# Fitting a nanobody to a MoaD/ThiS family protein

How does a binder grip a surface where oily and charged side chains lie side by side? Burying hydrocarbon is usually favorable, but burying a charge is costly unless a partner replaces the water it loses. Our target, a MoaD/ThiS family protein from Desulfuromonadales, poses this problem with a site where tryptophan, isoleucine and methionine sit among lysines and glutamates.

Target sequence: MRVNVRCFGTLEKFQKGTKPWEMPLGATVNEITQIMGVKPDEVKIAFVNHREVPLNTLLHEGDEVGLSPKTGGM

Starting nanobody (VHH): QVQLQESGGGVVGPGGSLRLACAFSGRSLSNANVAWFRQTPGEERDFVAAITGEDDSTSYGDFVEGRFTITRDNAKNTVNLQMNFLKPEDTADYYCAALTEGSPYLLYVYWGQGTQVTVSS

Predicted complex (target, then binder):
Amino acid sequence: MRVNVRCFGTLEKFQKGTKPWEMPLGATVNEITQIMGVKPDEVKIAFVNHREVPLNTLLHEGDEVGLSPKTGGM
Amino acid sequence: QVQLQESGGGVVGPGGSLRLACAFSGRSLSNANVAWFRQTPGEERDFVAAITGEDDSTSYGDFVEGRFTITRDNAKNTVNLQMNFLKPEDTADYYCAALTEGSPYLLYVYWGQGTQVTVSS
């Protein structure tokens, strides 16, 4: 299963280039954050295909994953 | 051909220590992000620890409470998890995962087969 991962704001330092990720079927958004080394409290908002989703959301082929940090006024 | 393998699991008493190793056959871990997870039957997989390939920065799950340490050993091509002050609640299958370049076009997440840790009273 191939997914695209994009990190925003302070999470950009975790971005591993622009290549898609090949992951096993049944992977979740949260597993991406954990493998990237993002601390549990650093992700405030996750997106899949431009929609905000819970971190336990299952991923599917071709999904566009967006990760955004906790923001103080946004 | 390319395989990630855990070792070092076993049975210990409460308060004991174990050292797990995550090894990659045929591929270097030196720039890989590596994470440890654990799972008990019928439950969701829990995040244990991660180490980044960029600068070896680390993160830990809340339940670790300073008891575990993840380290990279490039000379042995391993990532290790030192587990101290083990509790019965730490009983689980422990898995490592590695994110690294798989081709010019893709990053790959490789998973190990798991190693059992049992903390018995």

Residues are numbered sequentially along each chain, not by an antibody scheme. Every mutation is in the binder, and each variant is compared with the parent sequence, the best design so far. All structures and all gains, losses and ties are computed, not measured.

## Variant 1: Position 54

True or false: mutating glutamate 54 to aspartate favors binding.

Result: False; predicted binding is about the same. This CDR2 residue forms a salt bridge with target Lys16, and aspartate keeps it despite being one carbon shorter. Either reach seems adequate, and the parent sequence keeps Glu54.

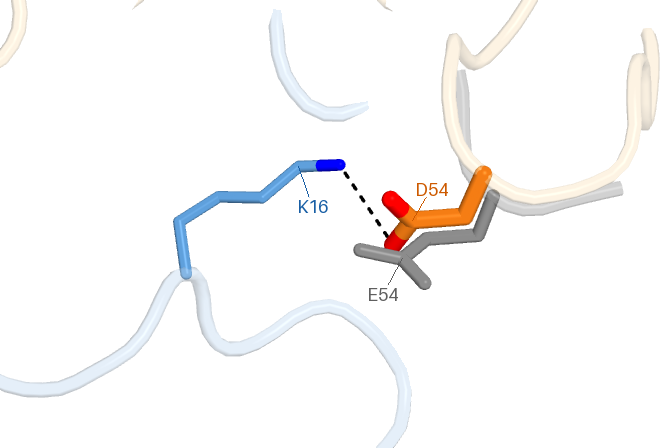
Glutamate 54 to aspartate beside target Lys16, with the old side chain gray, the new one orange and the target blue. Dashes in these pictures mark polar contacts in a single prediction; the discussion ignores those that don't recur across predictions.

## Variant 2: Positions 99 and 105

Is mutating leucine 99 to histidine, together with tyrosine 105 to lysine, harmful or helpful?

Result: Very harmful, the prediction says. In CDR3, Leu99 rests against target Lys16, Trp21 and Ile35, while Tyr105 grazes target Lys19 and Pro20. The variant cannot be placed reliably on the target. Polar histidine may suit leucine's oily surroundings poorly, but this pair cannot separate the two effects.

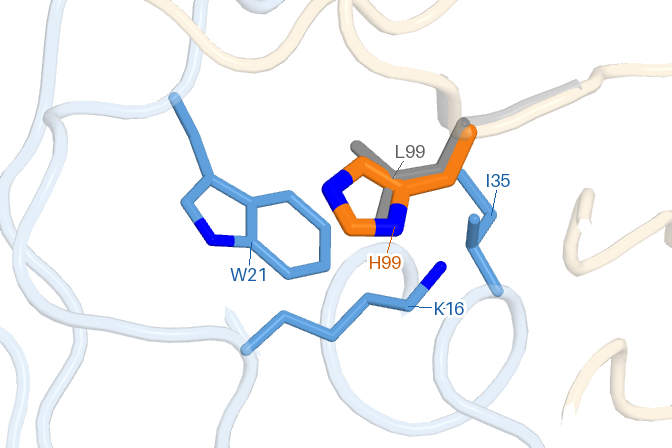
Leucine 99 to histidine, with target Lys16, Trp21 and Ile35.

## Variant 3: Position 108

May I ask whether mutating tyrosine 108 to asparagine loosens the binder's hold?

Result: Yes, the predicted hold is reduced. Both residues lie against target Glu22 from this CDR3 position, so the partner is unchanged. Perhaps the smaller asparagine covers less of it than the ring does.

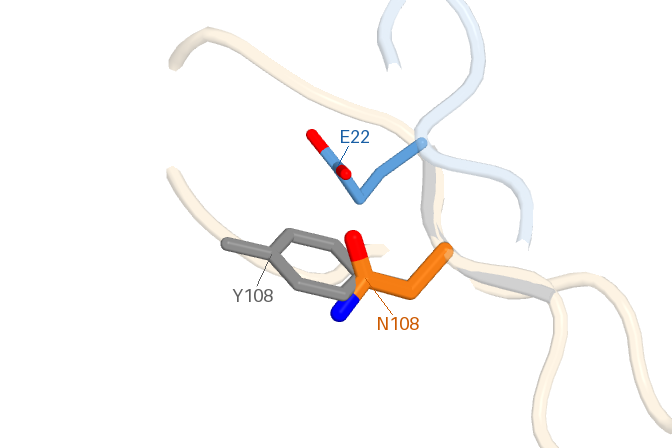
Tyrosine 108 to asparagine, beside target Glu22.

## Variant 4: Positions 99 and 106

For tighter binding, is it worth synthesizing a variant with leucine 99 to tyrosine and leucine 106 to tyrosine?

Result: No, it is expected to bind far worse. Leu99 normally meets target Lys16, Trp21 and Ile35, and Leu106, also in CDR3, meets target Arg2 and Pro20. With the tyrosines, no convincing bound arrangement emerges. Crowding by the larger rings is plausible at either position.

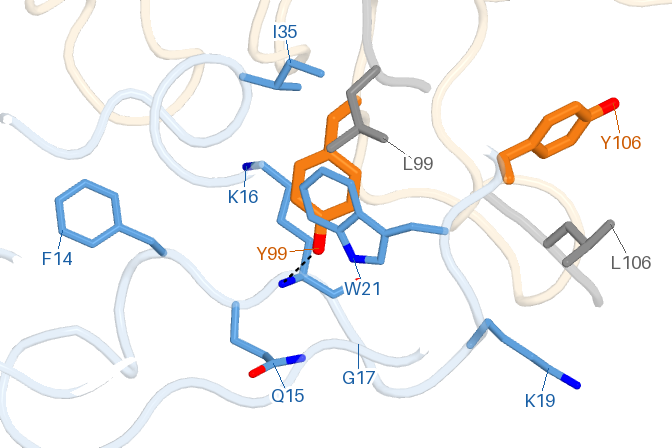
Leucines 99 and 106 to tyrosine, with target residues including Lys16, Lys19, Trp21 and Ile35.

## Variant 5: Position 31

How would you classify binding after mutating asparagine 31 to arginine: increased, decreased or unchanged?

Result: Essentially unchanged, as computed. Asn31 in CDR1 only brushes target Lys16, and arginine finds no lasting contact. There seems little to lose here, and the mutation is not kept.

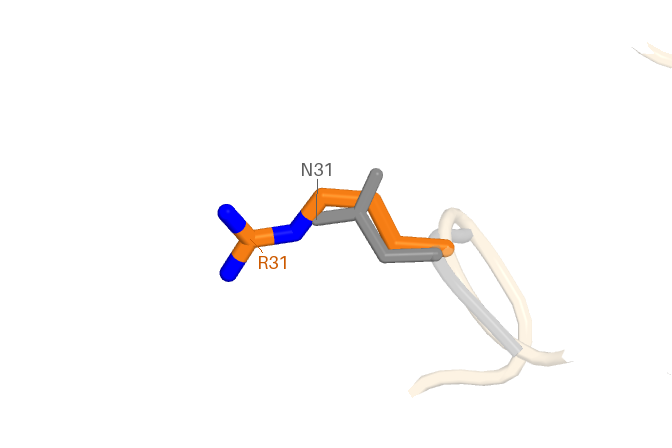
Asparagine 31 to arginine, with no target residue near enough to draw.

## Variant 6: Position 35

Would you judge that mutating alanine 35 to methionine makes a better or a worse binder?

Result: A far worse binder, by prediction. The methyl group of Ala35 in CDR1 sits against target Ile35, and the methionine variant has no dependable docked position. Both side chains are hydrophobic, so the likely difficulty is lack of room.

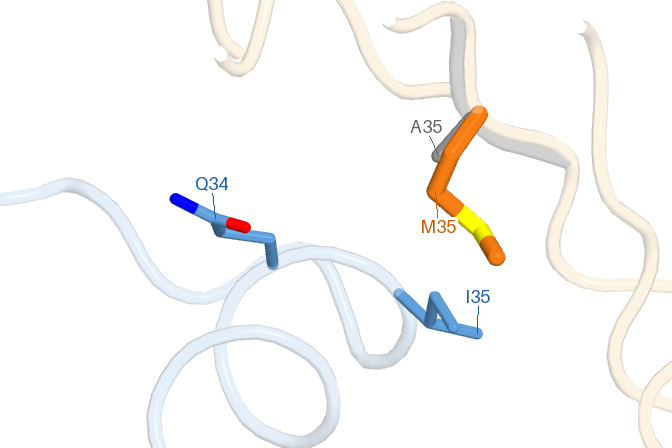
Alanine 35 to methionine, laid onto the parent's pose, with target Gln34 and Ile35.

## Variant 7: Position 99

True or false: mutating leucine 99 to glycine favors binding.

Result: False; predicted binding falls sharply. Glycine removes the side chain that touches target Lys16, Trp21 and Ile35, and the modelled complex becomes uncertain. It probably leaves a hydrophobic gap and may also loosen CDR3. This time position 99 alone is responsible.

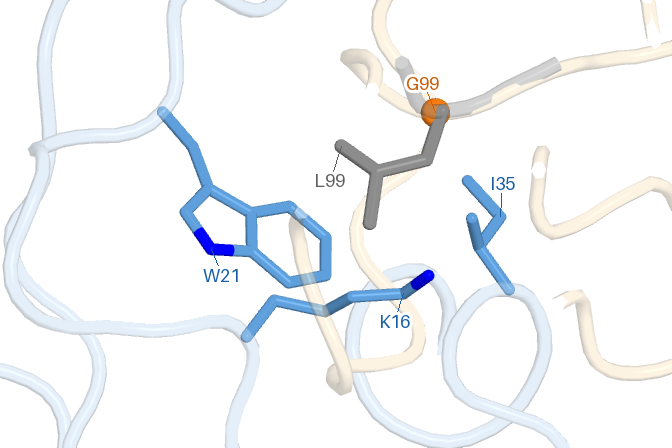
Leucine 99 to glycine, laid onto the parent's pose, with target Lys16, Trp21 and Ile35.

## Variant 8: Position 50

Is mutating alanine 50 to tyrosine harmful or helpful?

Result: Severely harmful, according to the calculation. Ala50 in CDR2 lies just within reach of target Gln34 and Gly37, and with tyrosine no trustworthy fit is found. Light contact need not mean spare space, and the ring may simply be too large.

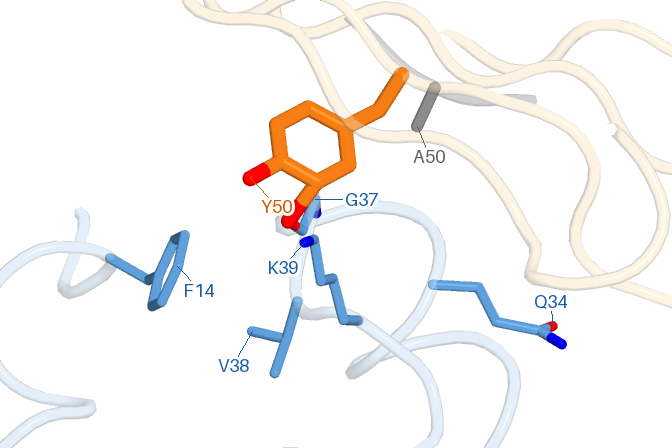
Alanine 50 to tyrosine, with target Phe14, Gln34, Gly37, Val38 and Lys39.

## Variant 9: Position 105

Does mutating tyrosine 105 to lysine, on its own, weaken the hold?

Result: Yes, the modelled hold weakens. Tyrosine skims target Lys19 and Pro20, whereas lysine skims only Lys19. Nearby, binder Ser103 and Pro104 both lose their backbone hydrogen bonds to that lysine. The ring may support the loop's shape, or the two positive charges may repel.

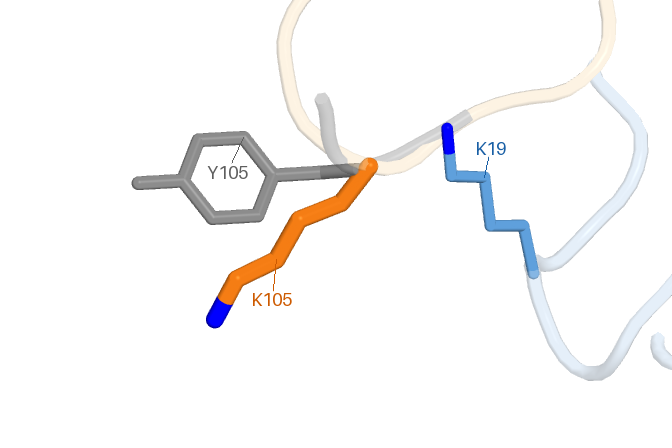
Tyrosine 105 to lysine, beside target Lys19.

## Variant 10: Position 106

If we want tighter binding, is the leucine 106 to arginine variant worth making?

Result: No, it is predicted to bind worse. Leucine lies against target Arg2 and Pro20. Arginine gains a salt bridge to target Glu22, but gives up Pro20 and brings its charge close to Arg2. Binder Ser103 also loses its backbone hydrogen bond to target Lys19. These costs apparently outweigh the new bridge.

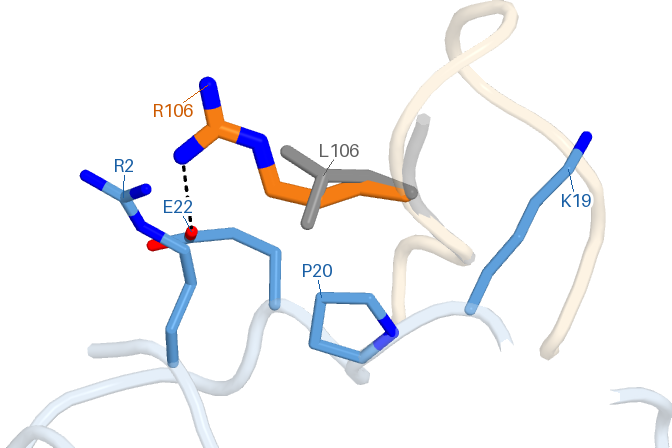
Leucine 106 to arginine, with target Arg2, Lys19, Pro20 and Glu22.

## Variant 11: Positions 52 and 59

Classify the effect of threonine 52 to valine plus serine 59 to threonine: is binding increased, decreased or unchanged?

Result: Increased, in the prediction. Both positions are in CDR2. Thr52 lightly touches target Met36 and Gly37, and valine adds a faint contact with target Lys16. Ser59 leans on target Lys39, and threonine reaches Gly37 as well.

Valine replaces a hydroxyl with a methyl, while threonine adds a methyl to serine. The fit may therefore be snugger with little extra bulk, although neither mutation can be credited alone. Both enter the parent sequence.

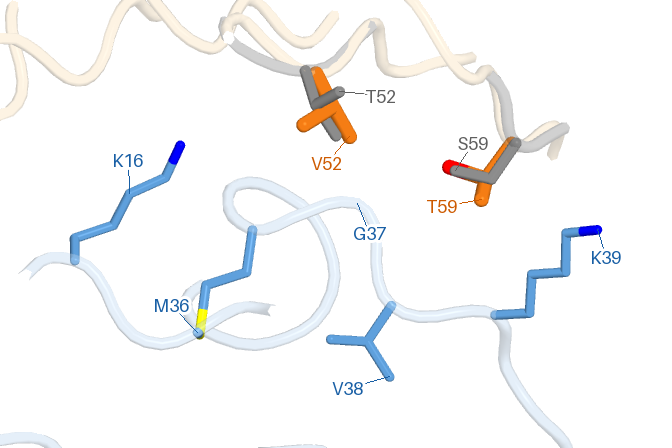
Threonine 52 to valine and serine 59 to threonine, with target Lys16, Met36, Gly37, Val38 and Lys39.

## Variant 12: Positions 99 and 103

Do leucine 99 to proline and serine 103 to alanine together give a better or a worse binder?

Result: A much worse binder, as modelled. In the parent sequence, Leu99 contacts target Lys16, Trp21 and Ile35, and the backbone of Ser103 in CDR3 bonds to target Lys19. The variant settles into no credible complex. Proline restricts the backbone and lacks leucine's reach, making it a reasonable suspect, but alanine may contribute.

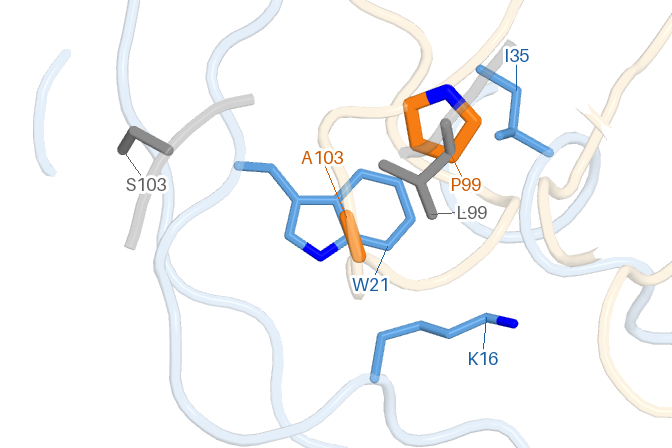
Leucine 99 to proline and serine 103 to alanine, laid onto the parent's pose, with target Lys16, Trp21 and Ile35.

## Variant 13: Positions 103 and 107

True or false: serine 103 to glutamine, combined with leucine 107 to tryptophan, favors binding.

Result: False; the pair is predicted to disfavor it strongly. In CDR3, Trp107 retains leucine's contacts with target Lys16 and Trp21 and its backbone hydrogen bonds with Pro20 and Glu22. It even adds contact with target Lys19 and a hydrogen bond to the Lys16 backbone.

However, Gln103 loses serine's backbone bond to Lys19, and binder framework residue Arg45 loses its salt bridge to target Glu31. The bulkier pair may shift the binder enough to cancel local gains.

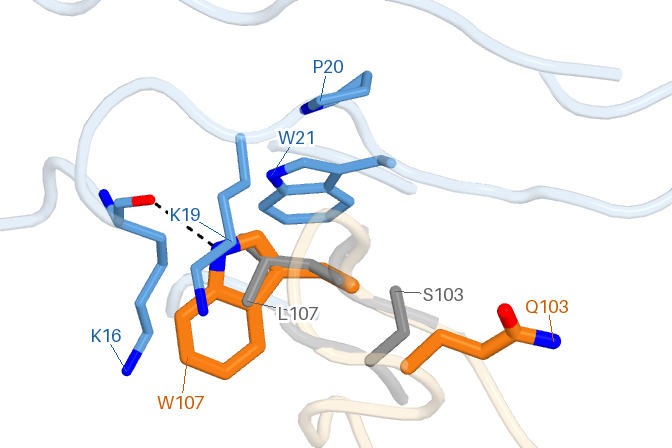
Serine 103 to glutamine and leucine 107 to tryptophan, with target Lys16, Lys19, Pro20 and Trp21.

## Variant 14: Positions 33 and 108

Is it harmful or helpful to mutate asparagine 33 to glycine and tyrosine 108 to arginine?

Result: Harmful, by a large computed margin. Asn33 in CDR1 hydrogen bonds to target Lys16 and the backbone of Ile35 and Met36, while glycine scarcely reaches Lys16. Binder Ala35, Glu54 and Ser103 also lose their respective interactions with target Ile35, Lys16 and Lys19.

Arg108 stays against target Glu22 and adds a salt bridge, and binder Thr59 gains a hydrogen bond to the backbone of target Gly37. Losing asparagine's network plausibly dominates, though neither mutation is tested alone.

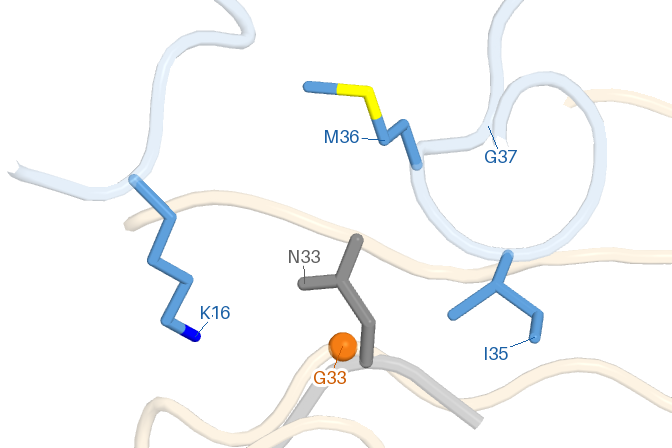
Asparagine 33 to glycine, with target Lys16, Ile35, Met36 and Gly37.

## Variant 15: Position 108

May I ask whether mutating tyrosine 108 to lysine reduces the hold?

Result: No, the predicted hold becomes firmer. Lysine lies against target Glu22 as tyrosine does, with no salt bridge evident, and binder Val109 loses contact with target Trp21. The contacts alone do not explain the gain. Lysine may offer length that asparagine lacks, along with a general attraction to the glutamate. Lys108 joins the parent sequence.

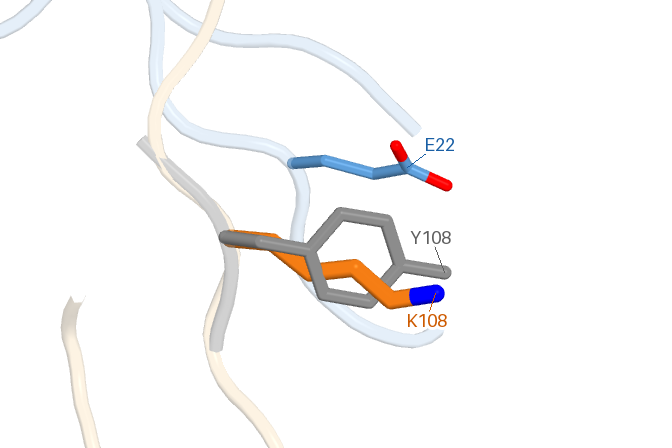
Tyrosine 108 to lysine, beside target Glu22.

## Variant 16: Position 31

In this updated parent sequence, is asparagine 31 to arginine worth synthesizing for tighter binding?

Result: Probably not; computed binding looks unchanged. Both side chains make only glancing contact with target Lys16, again suggesting a peripheral position. Asn31 stays.

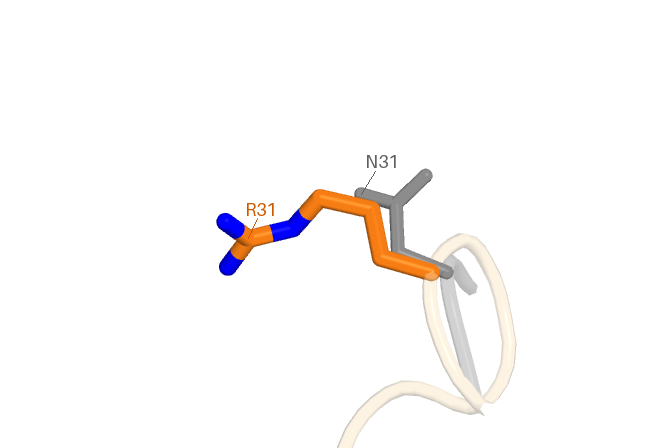
Asparagine 31 to arginine, with no target residue close enough to show.

## Variant 17: Position 101

Does mutating glutamate 101 to aspartate leave binding increased, decreased or unchanged?

Result: About unchanged, by prediction. The shorter CDR3 acid preserves the salt bridge to target Lys19, although binder Pro104 loses its backbone hydrogen bond to that residue. The charge pairing seems to tolerate either length, and Glu101 is retained.

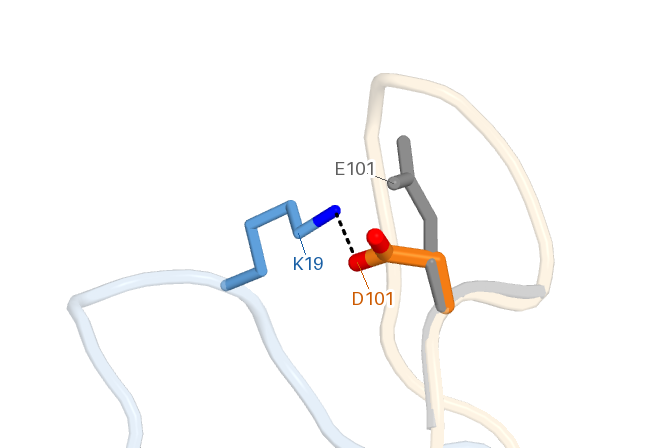
Glutamate 101 to aspartate, beside target Lys19.

## Variant 18: Position 99

Could you assess whether mutating leucine 99 to aspartate makes a better or a worse binder?

Result: A far worse binder is predicted. Leucine nestles against target Lys16, Trp21 and Ile35, but aspartate yields no reliable binding geometry. An acid could in principle pair with the lysine, yet burying it beside two hydrophobic residues probably costs too much. Leu99 stays.

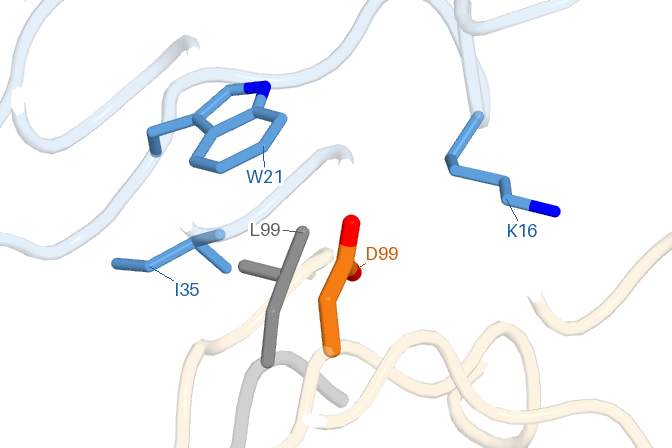
Leucine 99 to aspartate, with target Lys16, Trp21 and Ile35.

## What does this target want from a binder?

The best design carries threonine 52 to valine, serine 59 to threonine and tyrosine 108 to lysine. It is predicted to bind far better than the starting nanobody, with moderate confidence in its modelled interface.

Final sequence: QVQLQESGGGVVGPGGSLRLACAFSGRSLSNANVAWFRQTPGEERDFVAAIVGEDDSTTYGDFVEGRFTITRDNAKNTVNLQMNFLKPEDTADYYCAALTEGSPYLLKVYWGQGTQVTVSS

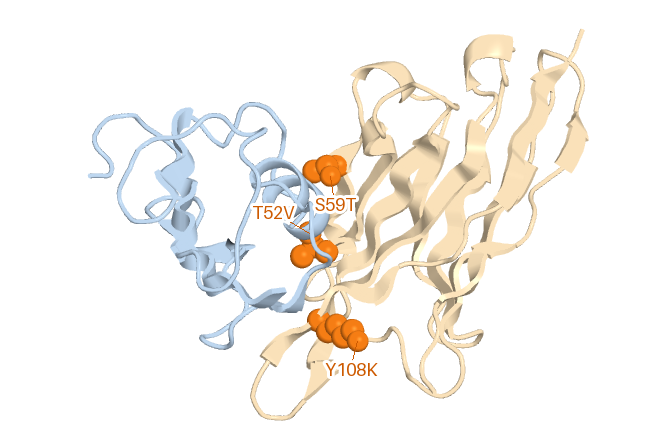
The final complex, with the target pale blue, the binder pale orange and the mutated side chains as orange spheres.

The predictions favor a closely fitted hydrophobic center. Binder Leu99 and Leu107 cover target Trp21, while Leu99, Ala35, Phe37 and Val109 gather around target Ile35. The backbone of binder residues 107 and 109 pairs with the target's at Pro20 and Glu22.

Around this center, they favor keeping binder Asn33 for its hydrogen bonds, Arg45 opposite target Glu31, and acids of either length at 54 and 101 facing target Lys16 and Lys19. The computed gains come from the compact, branched pair Val52 and Thr59, and from a long, positive lysine at 108 beside target Glu22.

They argue against replacing Leu99, adding bulk at 35 or 50, shortening 108 to asparagine, or placing positive charge at 105 or 106, near the target's own Lys19 and Arg2. A new salt bridge or hydrogen bond has to be weighed against whatever it disturbs nearby.